Minibinder variants against a Candidatus Accumulibacter response regulator receiver protein

The target was a response regulator receiver protein from Candidatus Accumulibacter.

Target sequence: MSILIVDDSAVVRAMLREMLARIEGAEVVGEFETPAAAIARIRSNPPDIVLLDIQLVNGSGLEVLRAVSAEQPSVKVLVFTNFAEDVYRKRCLEAGAYAFYDKKSDLHALRQTLSGLAIRAPDSPDGRHAYGPGA

Starting minibinder sequence: MREKFKSIAEKLLKKHGIDVDELKDDFDTVLDYYREMGVKNMKRIMEILKEEENLREKVKAAATALLYAAFDADEEDLKELSSVAESFVNL

Predicted structure:
Amino acid sequence: MSILIVDDSAVVRAMLREMLARIEGAEVVGEFETPAAAIARIRSNPPDIVLLDIQLVNGSGLEVLRAVSAEQPSVKVLVFTNFAEDVYRKRCLEAGAYAFYDKKSDLHALRQTLSGLAIRAPDSPDGRHAYGPGA
Amino acid sequence: MREKFKSIAEKLLKKHGIDVDELKDDFDTVLDYYREMGVKNMKRIMEILKEEENLREKVKAAATALLYAAFDADEEDLKELSSVAESFVNL
């Protein structure tokens, strides 16, 4: 299960790498701080999963989410952001996000979802329900 | 030992013109993970940070980890983190 991290915080990226190293079958295949760099990488070699902060240096990670949803619909975008007001949650889910996680409260839920995805074969459309509430 | 970690963080923030308020959200996120997973995970995060190529983000991340350790790690954990903490002194 290949994972690409899009987040402009080095400590959050380092934390995510350490967390993912504990999940058997998970592999971080790249890290990016800007929408343009992330989109270019996803186009060239799409990962299984994108961990996406919508609050990025050059504006909104919604740009990444929209591009992936339009061009690479098999890629799961998991949003992990401090920008977690209901309006952004709704916009991300309507744009095709697989799930939305608040950095302030949802790290455990994010980790549980990733662990569940790593156990299963590459995603089935009828895959079992996500673990934990709200995922 | 706590004072050493705090001093390194404060010097890094001052040297690079970084306001401690820039660290708050990242600090809270990392704190939740450390409390769940323990000091070995914090040490691994700090080791991973050595690979960061963006100097300003590296300094912010190092200061975040050092301040977390200074305020929440016990004495034995601080000893385990000491070598990696010192690796950030000259950033």

All structures were predicted, and every outcome was computed from their interfaces rather than measured.

Step 1. Binder Ala61, in helix 4, was mutated to Val. Its methyl group had rested against target Ala10 and Val11. The variant ranked worse than the start, which remained the working design. No reliable bound arrangement emerged, so the new contacts were unknown, but a branched side chain may have been too bulky for this spot.

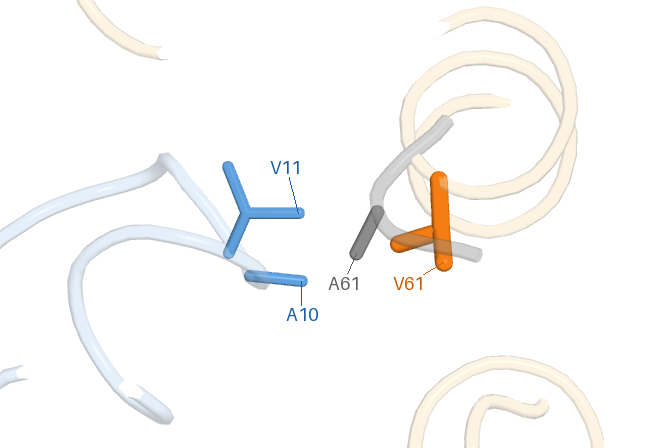
Binder Ala61 to Val beside target Ala10 and Val11, with the old side chain gray, the new one orange and target residues blue. The close-ups each come from a single predicted structure, whose polar contacts are dashed; the description keeps to bonds found in a majority of the models.

Step 2. Binder Glu57, a helix 4 residue hydrogen-bonded to the backbone of target Ala10, was changed to Ile. Computed binding went down sharply, and the mutation was dropped. The binder could not be placed with confidence. A hydrocarbon side chain cannot make that hydrogen bond, which plausibly contributed.

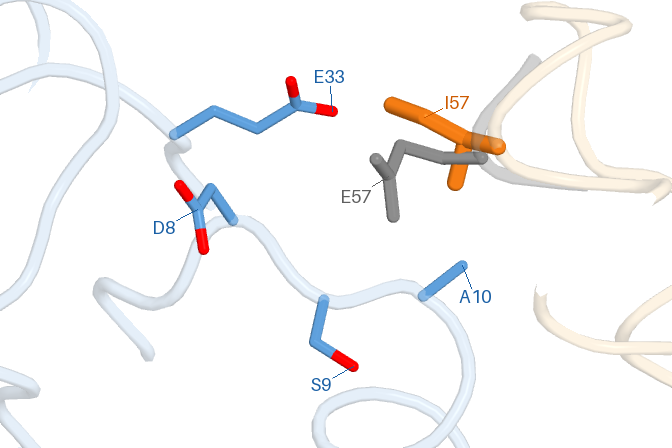
Binder Glu57 to Ile, with target Asp8, Ser9, Ala10 and Glu33.

Step 3. Binder Glu52, in the loop after helix 3, became Gly. The glutamate had touched target Ala10 and formed a salt bridge with target Arg13, while lying near the like-charged target Glu33. This variant was predicted to bind far worse and was set aside. Its placement was uncertain; glycine removes the charged side chain and may also have loosened the loop.

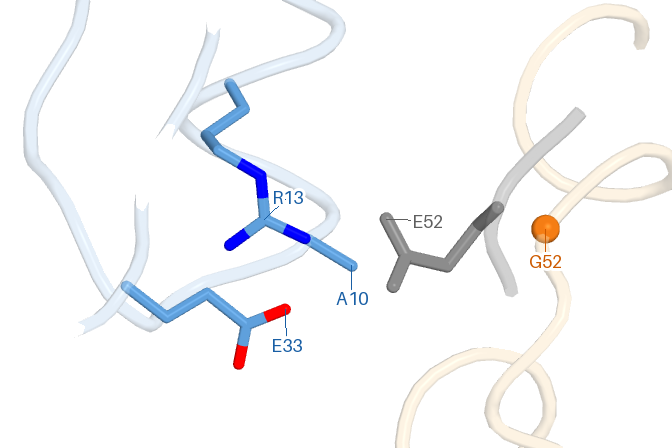
Binder Glu52 to Gly, with target Ala10, Arg13 and Glu33.

Step 4. Binder Glu57 to Arg replaced the side chain that bonded to the target's Ala10 backbone. The result ranked far worse, leaving the start as the working design. The modelled complex was too doubtful to read contacts from. A long, positive side chain may have fitted poorly against this backbone, with target Arg13 nearby.

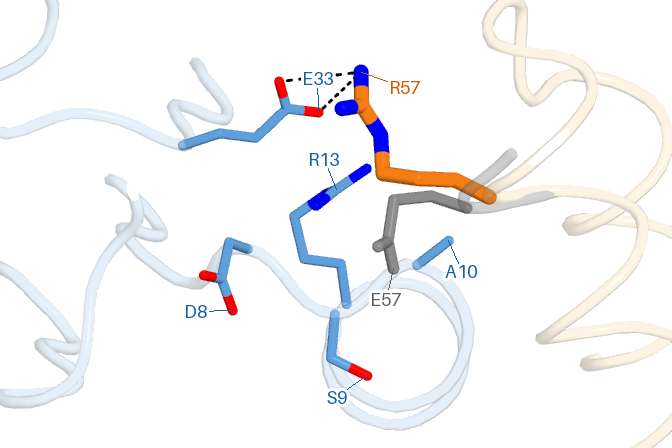
Binder Glu57 to Arg, with target Asp8, Ser9, Ala10, Arg13 and Glu33.

Step 5. Binder Asn41, in helix 3, was mutated to Ala. It had lain against target Glu18 and hydrogen-bonded to target Arg22. Computed binding went up by a large margin, and this became the working design. Ala41 only grazed those two residues, but binder helix 2 gained contacts: Asp25 made a backbone hydrogen bond to target Asn82, Asp26 met target Val12, and Thr29 met target Phe80. The small, helix-favoring alanine may have steadied helix 3 and let the binder settle more closely.

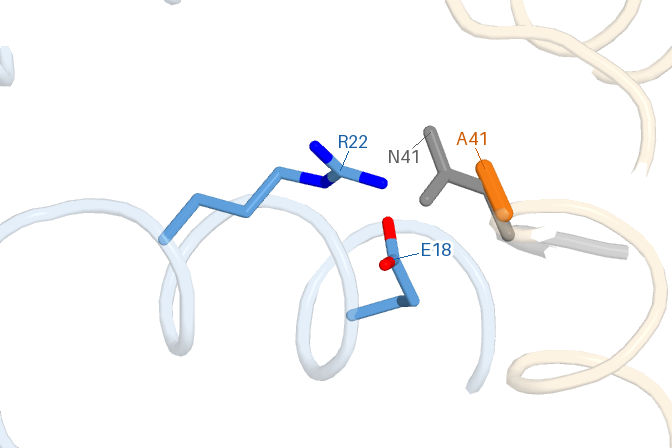
Binder Asn41 to Ala, with target Glu18 and Arg22.

Step 6. Binder Met37, which leaned on target Arg22 from helix 2, was changed to Asp. The variant ranked far worse than the working design and was not kept. No trustworthy pose was obtained. Although an acid might seem to suit arginine, aspartate is short and probably could not replace methionine's flexible, nonpolar packing.

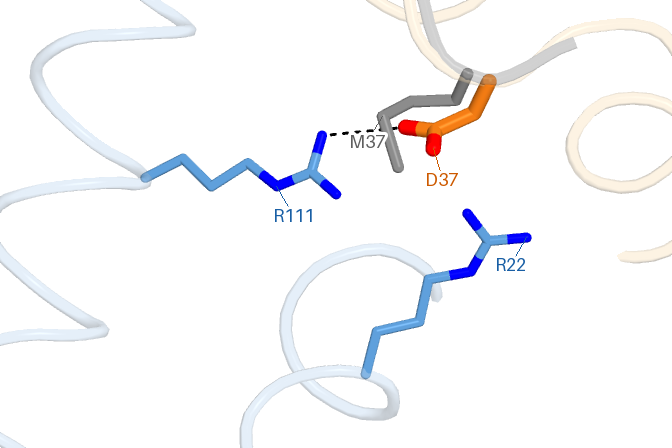
Binder Met37 to Asp, with target Arg22 and Arg111.

Step 7. Binder Tyr33, in helix 2, became Glu. The tyrosine had packed against target Met15, Glu18, Met19 and Leu107, with hydrogen bonds to Glu18 and the Met19 backbone. Predicted binding fell steeply, so the tyrosine stayed. The new glutamate still touched target Met15 and Leu107 and formed a salt bridge with target Arg22, but the tyrosine's hydrogen bonds were gone. Binder Thr29 lost its contacts with target Met15 and the Lys103 backbone, and binder Asp25 its hydrogen bond to target Asn82. A charge pair apparently could not substitute for a ring covering this largely hydrophobic patch.

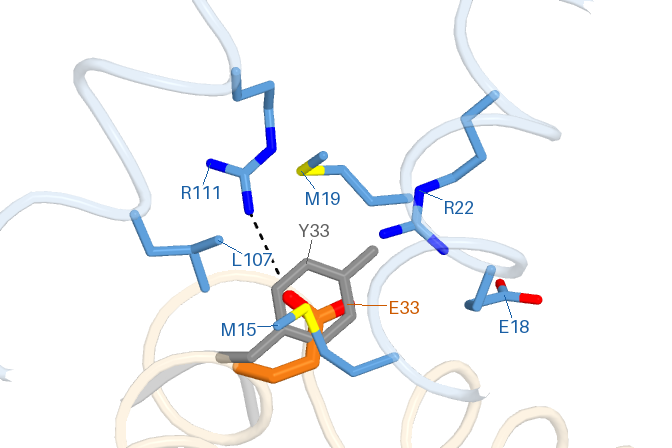
Binder Tyr33 to Glu, with target Met15, Glu18, Met19, Arg22 and Leu107.

Step 8. Binder Ala61, seated against target Ala10 and Val11, was mutated to Trp. It ranked far worse, and the working design was unchanged. Trp61 touched the same pair, while binder Glu52 no longer lay close to target Glu33. These contacts did not explain the drop, though the result with valine also suggested a shortage of room.

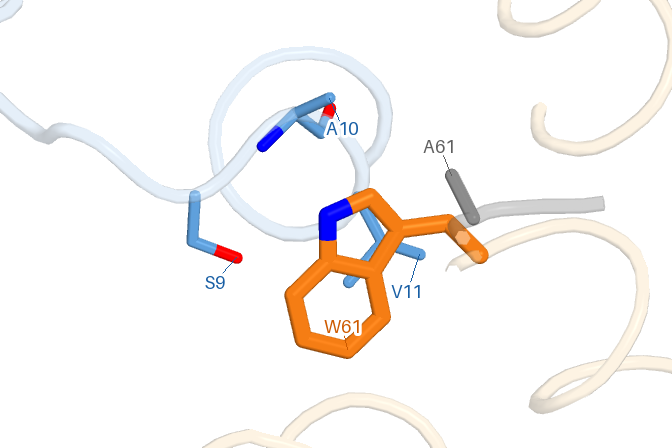
Binder Ala61 to Trp, with target Ser9, Ala10 and Val11.

Step 9. Binder Glu57, which in the current working design only brushed target Asp8 and Ala10, was changed to Gln. Computed binding was essentially unchanged, and Glu57 was retained. Gln57 hydrogen-bonded to the backbone of both target residues. The position seemed to accept a polar side chain of glutamate's size without needing its charge, although Ile and Arg had been tested before Ala41 was present.

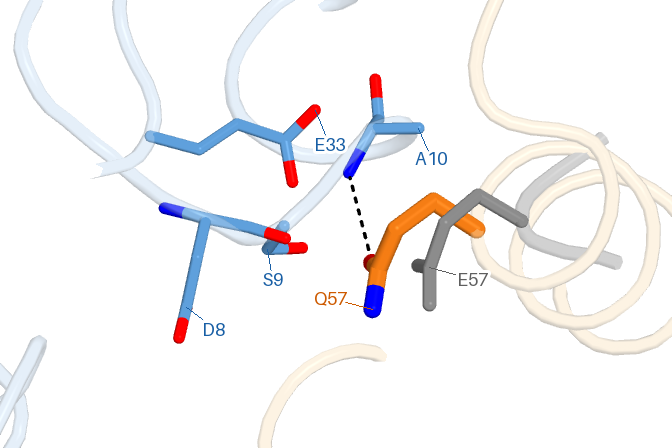
Binder Glu57 to Gln, with target Asp8, Ser9, Ala10 and Glu33.

Step 10. Binder Ile45 to Asn altered a helix 3 residue in contact with target Ala14, Met15 and Glu18. The variant was predicted to bind worse and was discarded. Asn45 reached only Ala14. Contacts along binder helix 2 also shifted, with Thr29, for example, exchanging target Met15 for Val12 and Lys103. A smaller, polar side chain probably covered the target helix less well.

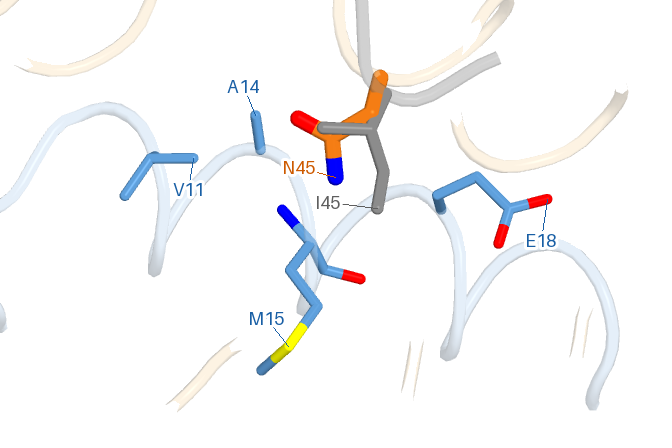
Binder Ile45 to Asn, with target Val11, Ala14, Met15 and Glu18.

Step 11. Binder Glu36, in helix 2, was mutated to Ile. It had made a hydrogen bond to target His108 and a salt bridge with target Arg111. Computed binding went down, and the mutation was left behind. Ile36 made only glancing contact with Arg111, and binder Asp26 parted from target Val12. Losing the acid that complemented this basic patch was the likely cost.

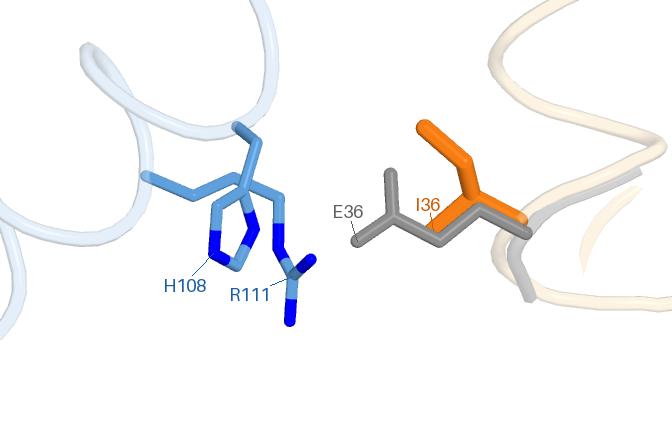
Binder Glu36 to Ile, with target His108 and Arg111.

Step 12. Binder Ala61, next to target Ala10 and Val11, became Ile. This ranked far worse than the working design, so alanine remained. Ile61 had the same partners and added none. Val, Trp and Ile had now all ranked below Ala, suggesting that extra bulk here hindered the close approach of the two helices.

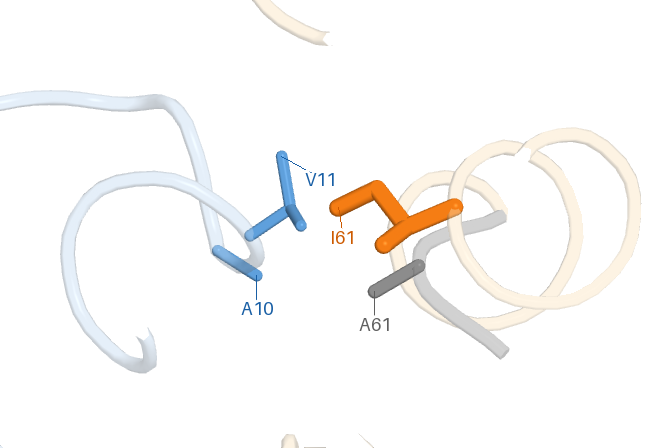
Binder Ala61 to Ile, with target Ala10 and Val11.

Step 13. Binder Ala65, a helix 4 residue with no consistent target contact, was changed to Leu. The variant was predicted to bind better and became the working design, with Ala41 retained. Leu65 reached target Val11, while binder Leu49 lost contact with target Ala14. One turn along from position 61, there was apparently a gap that a longer hydrophobic side chain could fill.

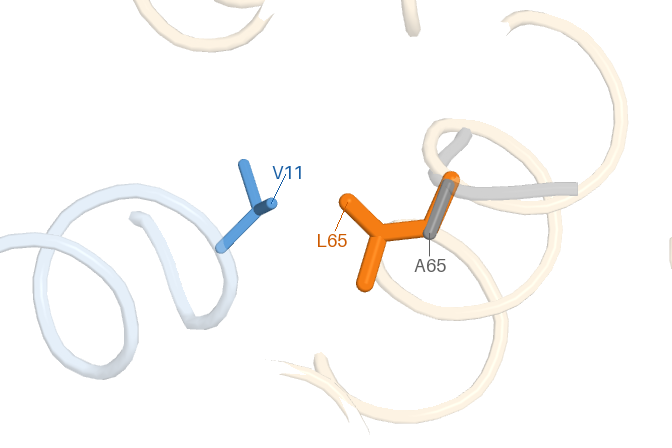
Binder Ala65 to Leu, with target Val11.

Step 14. Binder Glu52 was mutated to Ser. The loop glutamate had still been touching target Ala10 and pairing with target Arg13, close to target Glu33. The design ranked worse and was not carried forward. Ser52 scarcely reached Ala10 or Arg13. Together with the glycine result, this suggested that the salt bridge and packing outweighed any repulsion from the nearby acid.

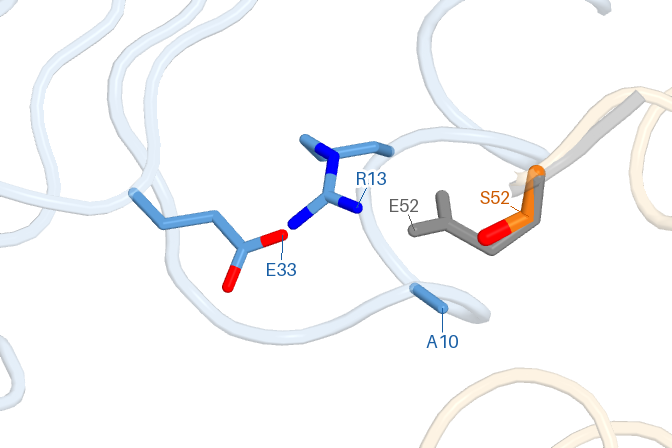
Binder Glu52 to Ser, with target Ala10, Arg13 and Glu33.

Step 15. Binder Ile48, lying in helix 3 against target Ala14, Arg17 and Glu18, became Asp. Computed binding dropped a long way, and the isoleucine was kept. Asp48 formed a salt bridge with target Arg17, but binder Glu51 lost its own bridge to that arginine, and the isoleucine's packing disappeared. The mutation seemed to trade one charge pair for another while giving up nonpolar cover.

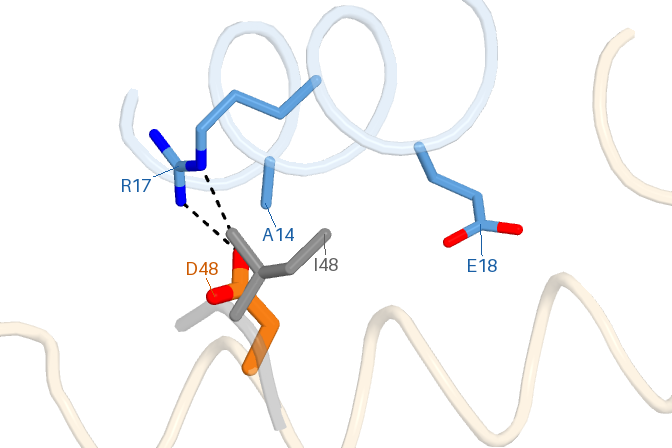
Binder Ile48 to Asp, with target Ala14, Arg17 and Glu18.

Step 16. Binder Asp26, in helix 2, was changed to Leu. It had hydrogen-bonded to target Ser9 and touched target Val11 and Val12. The variant ranked worse, so the working design stood. Leu26 kept only the Val11 contact. Binder Asp28 and Asp32 gained contacts around target Lys104, while binder Thr29 lost those with target Phe80 and Lys103. The bond to Ser9 may have helped hold helix 2 in register.

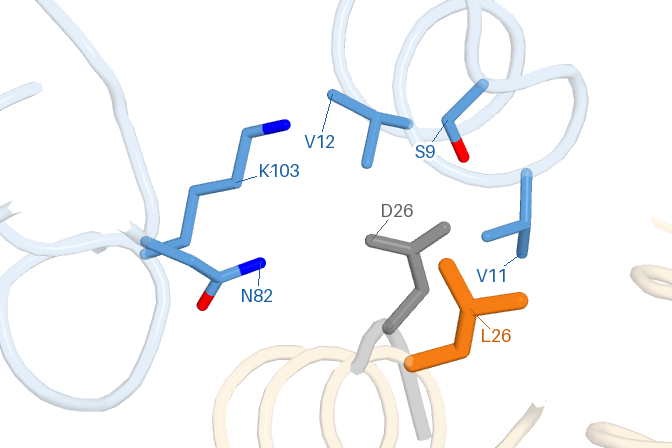
Binder Asp26 to Leu, with target Ser9, Val11, Val12, Asn82 and Lys103.

Step 17. Binder Tyr68, in helix 4 and without a lasting target contact, was mutated to Val. Computed binding went up, making this the working design. Val68 likewise had no stable partner on the target. Binder Asp25 and Thr29 lost their hydrogen bonds to target Asn82 and Lys103, and binder Asp26 its contact with target Val12. The contacts did not account for the gain; an effect on the binder's own packing was one possibility.

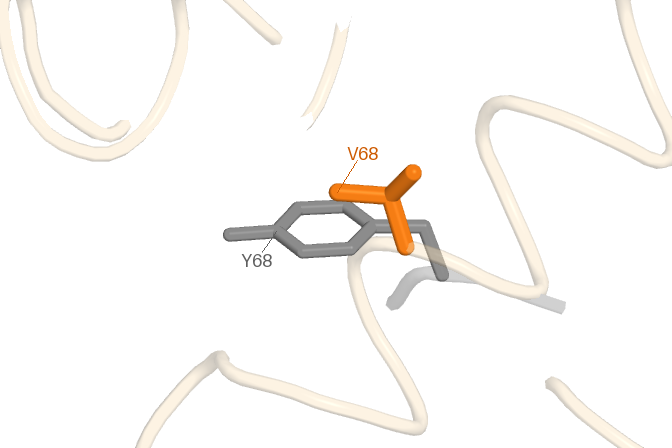
Binder Tyr68 to Val, with no target residue near enough to be drawn.

The best design overall carried Asn41 to Ala, Ala65 to Leu and Tyr68 to Val. It ranked far better than the start, and its interface was predicted with confidence.

Final sequence: MREKFKSIAEKLLKKHGIDVDELKDDFDTVLDYYREMGVKAMKRIMEILKEEENLREKVKAAATLLLVAAFDADEEDLKELSSVAESFVNL

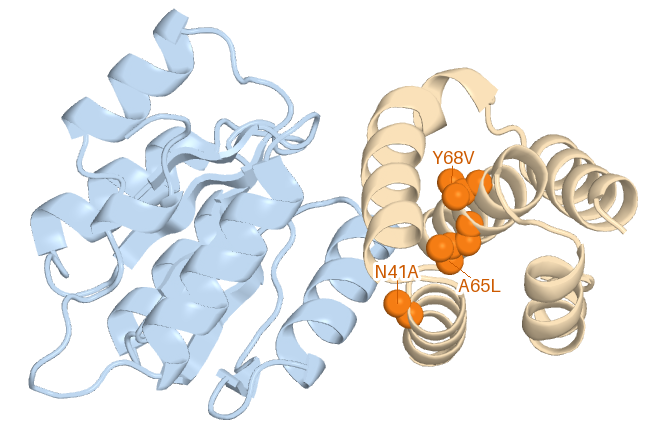
The whole final complex, with the target pale blue, the binder pale orange and side chains that differ from the start as orange spheres.

Against this target, the predictions favored nonpolar cover along the helix running from Ala10 to Arg22. On the binder, that meant an aromatic, hydrogen-bonding Tyr33 over target Met15, Met19 and Leu107, hydrophobic Ile45 and Ile48 around target Ala14, and Met37 against target Arg22. Size mattered near target Val11, where binder position 61 did best as a small alanine and position 65 as a longer leucine. Alanine was also preferred to asparagine at binder position 41, and valine to tyrosine at 68, away from direct contact.

Around this core, the predictions favored matched polar partners: binder Asp26 with target Ser9, binder Glu36 with target His108 and Arg111, and binder Glu52 with target Arg13. Glu and Gln served about equally at binder position 57. The binder changes they disfavored were added bulk at 61, Ile or Arg at 57, shortening Glu52, making Asp26 or Glu36 hydrophobic, and putting acidic or polar residues into the nonpolar core, even where a new salt bridge formed.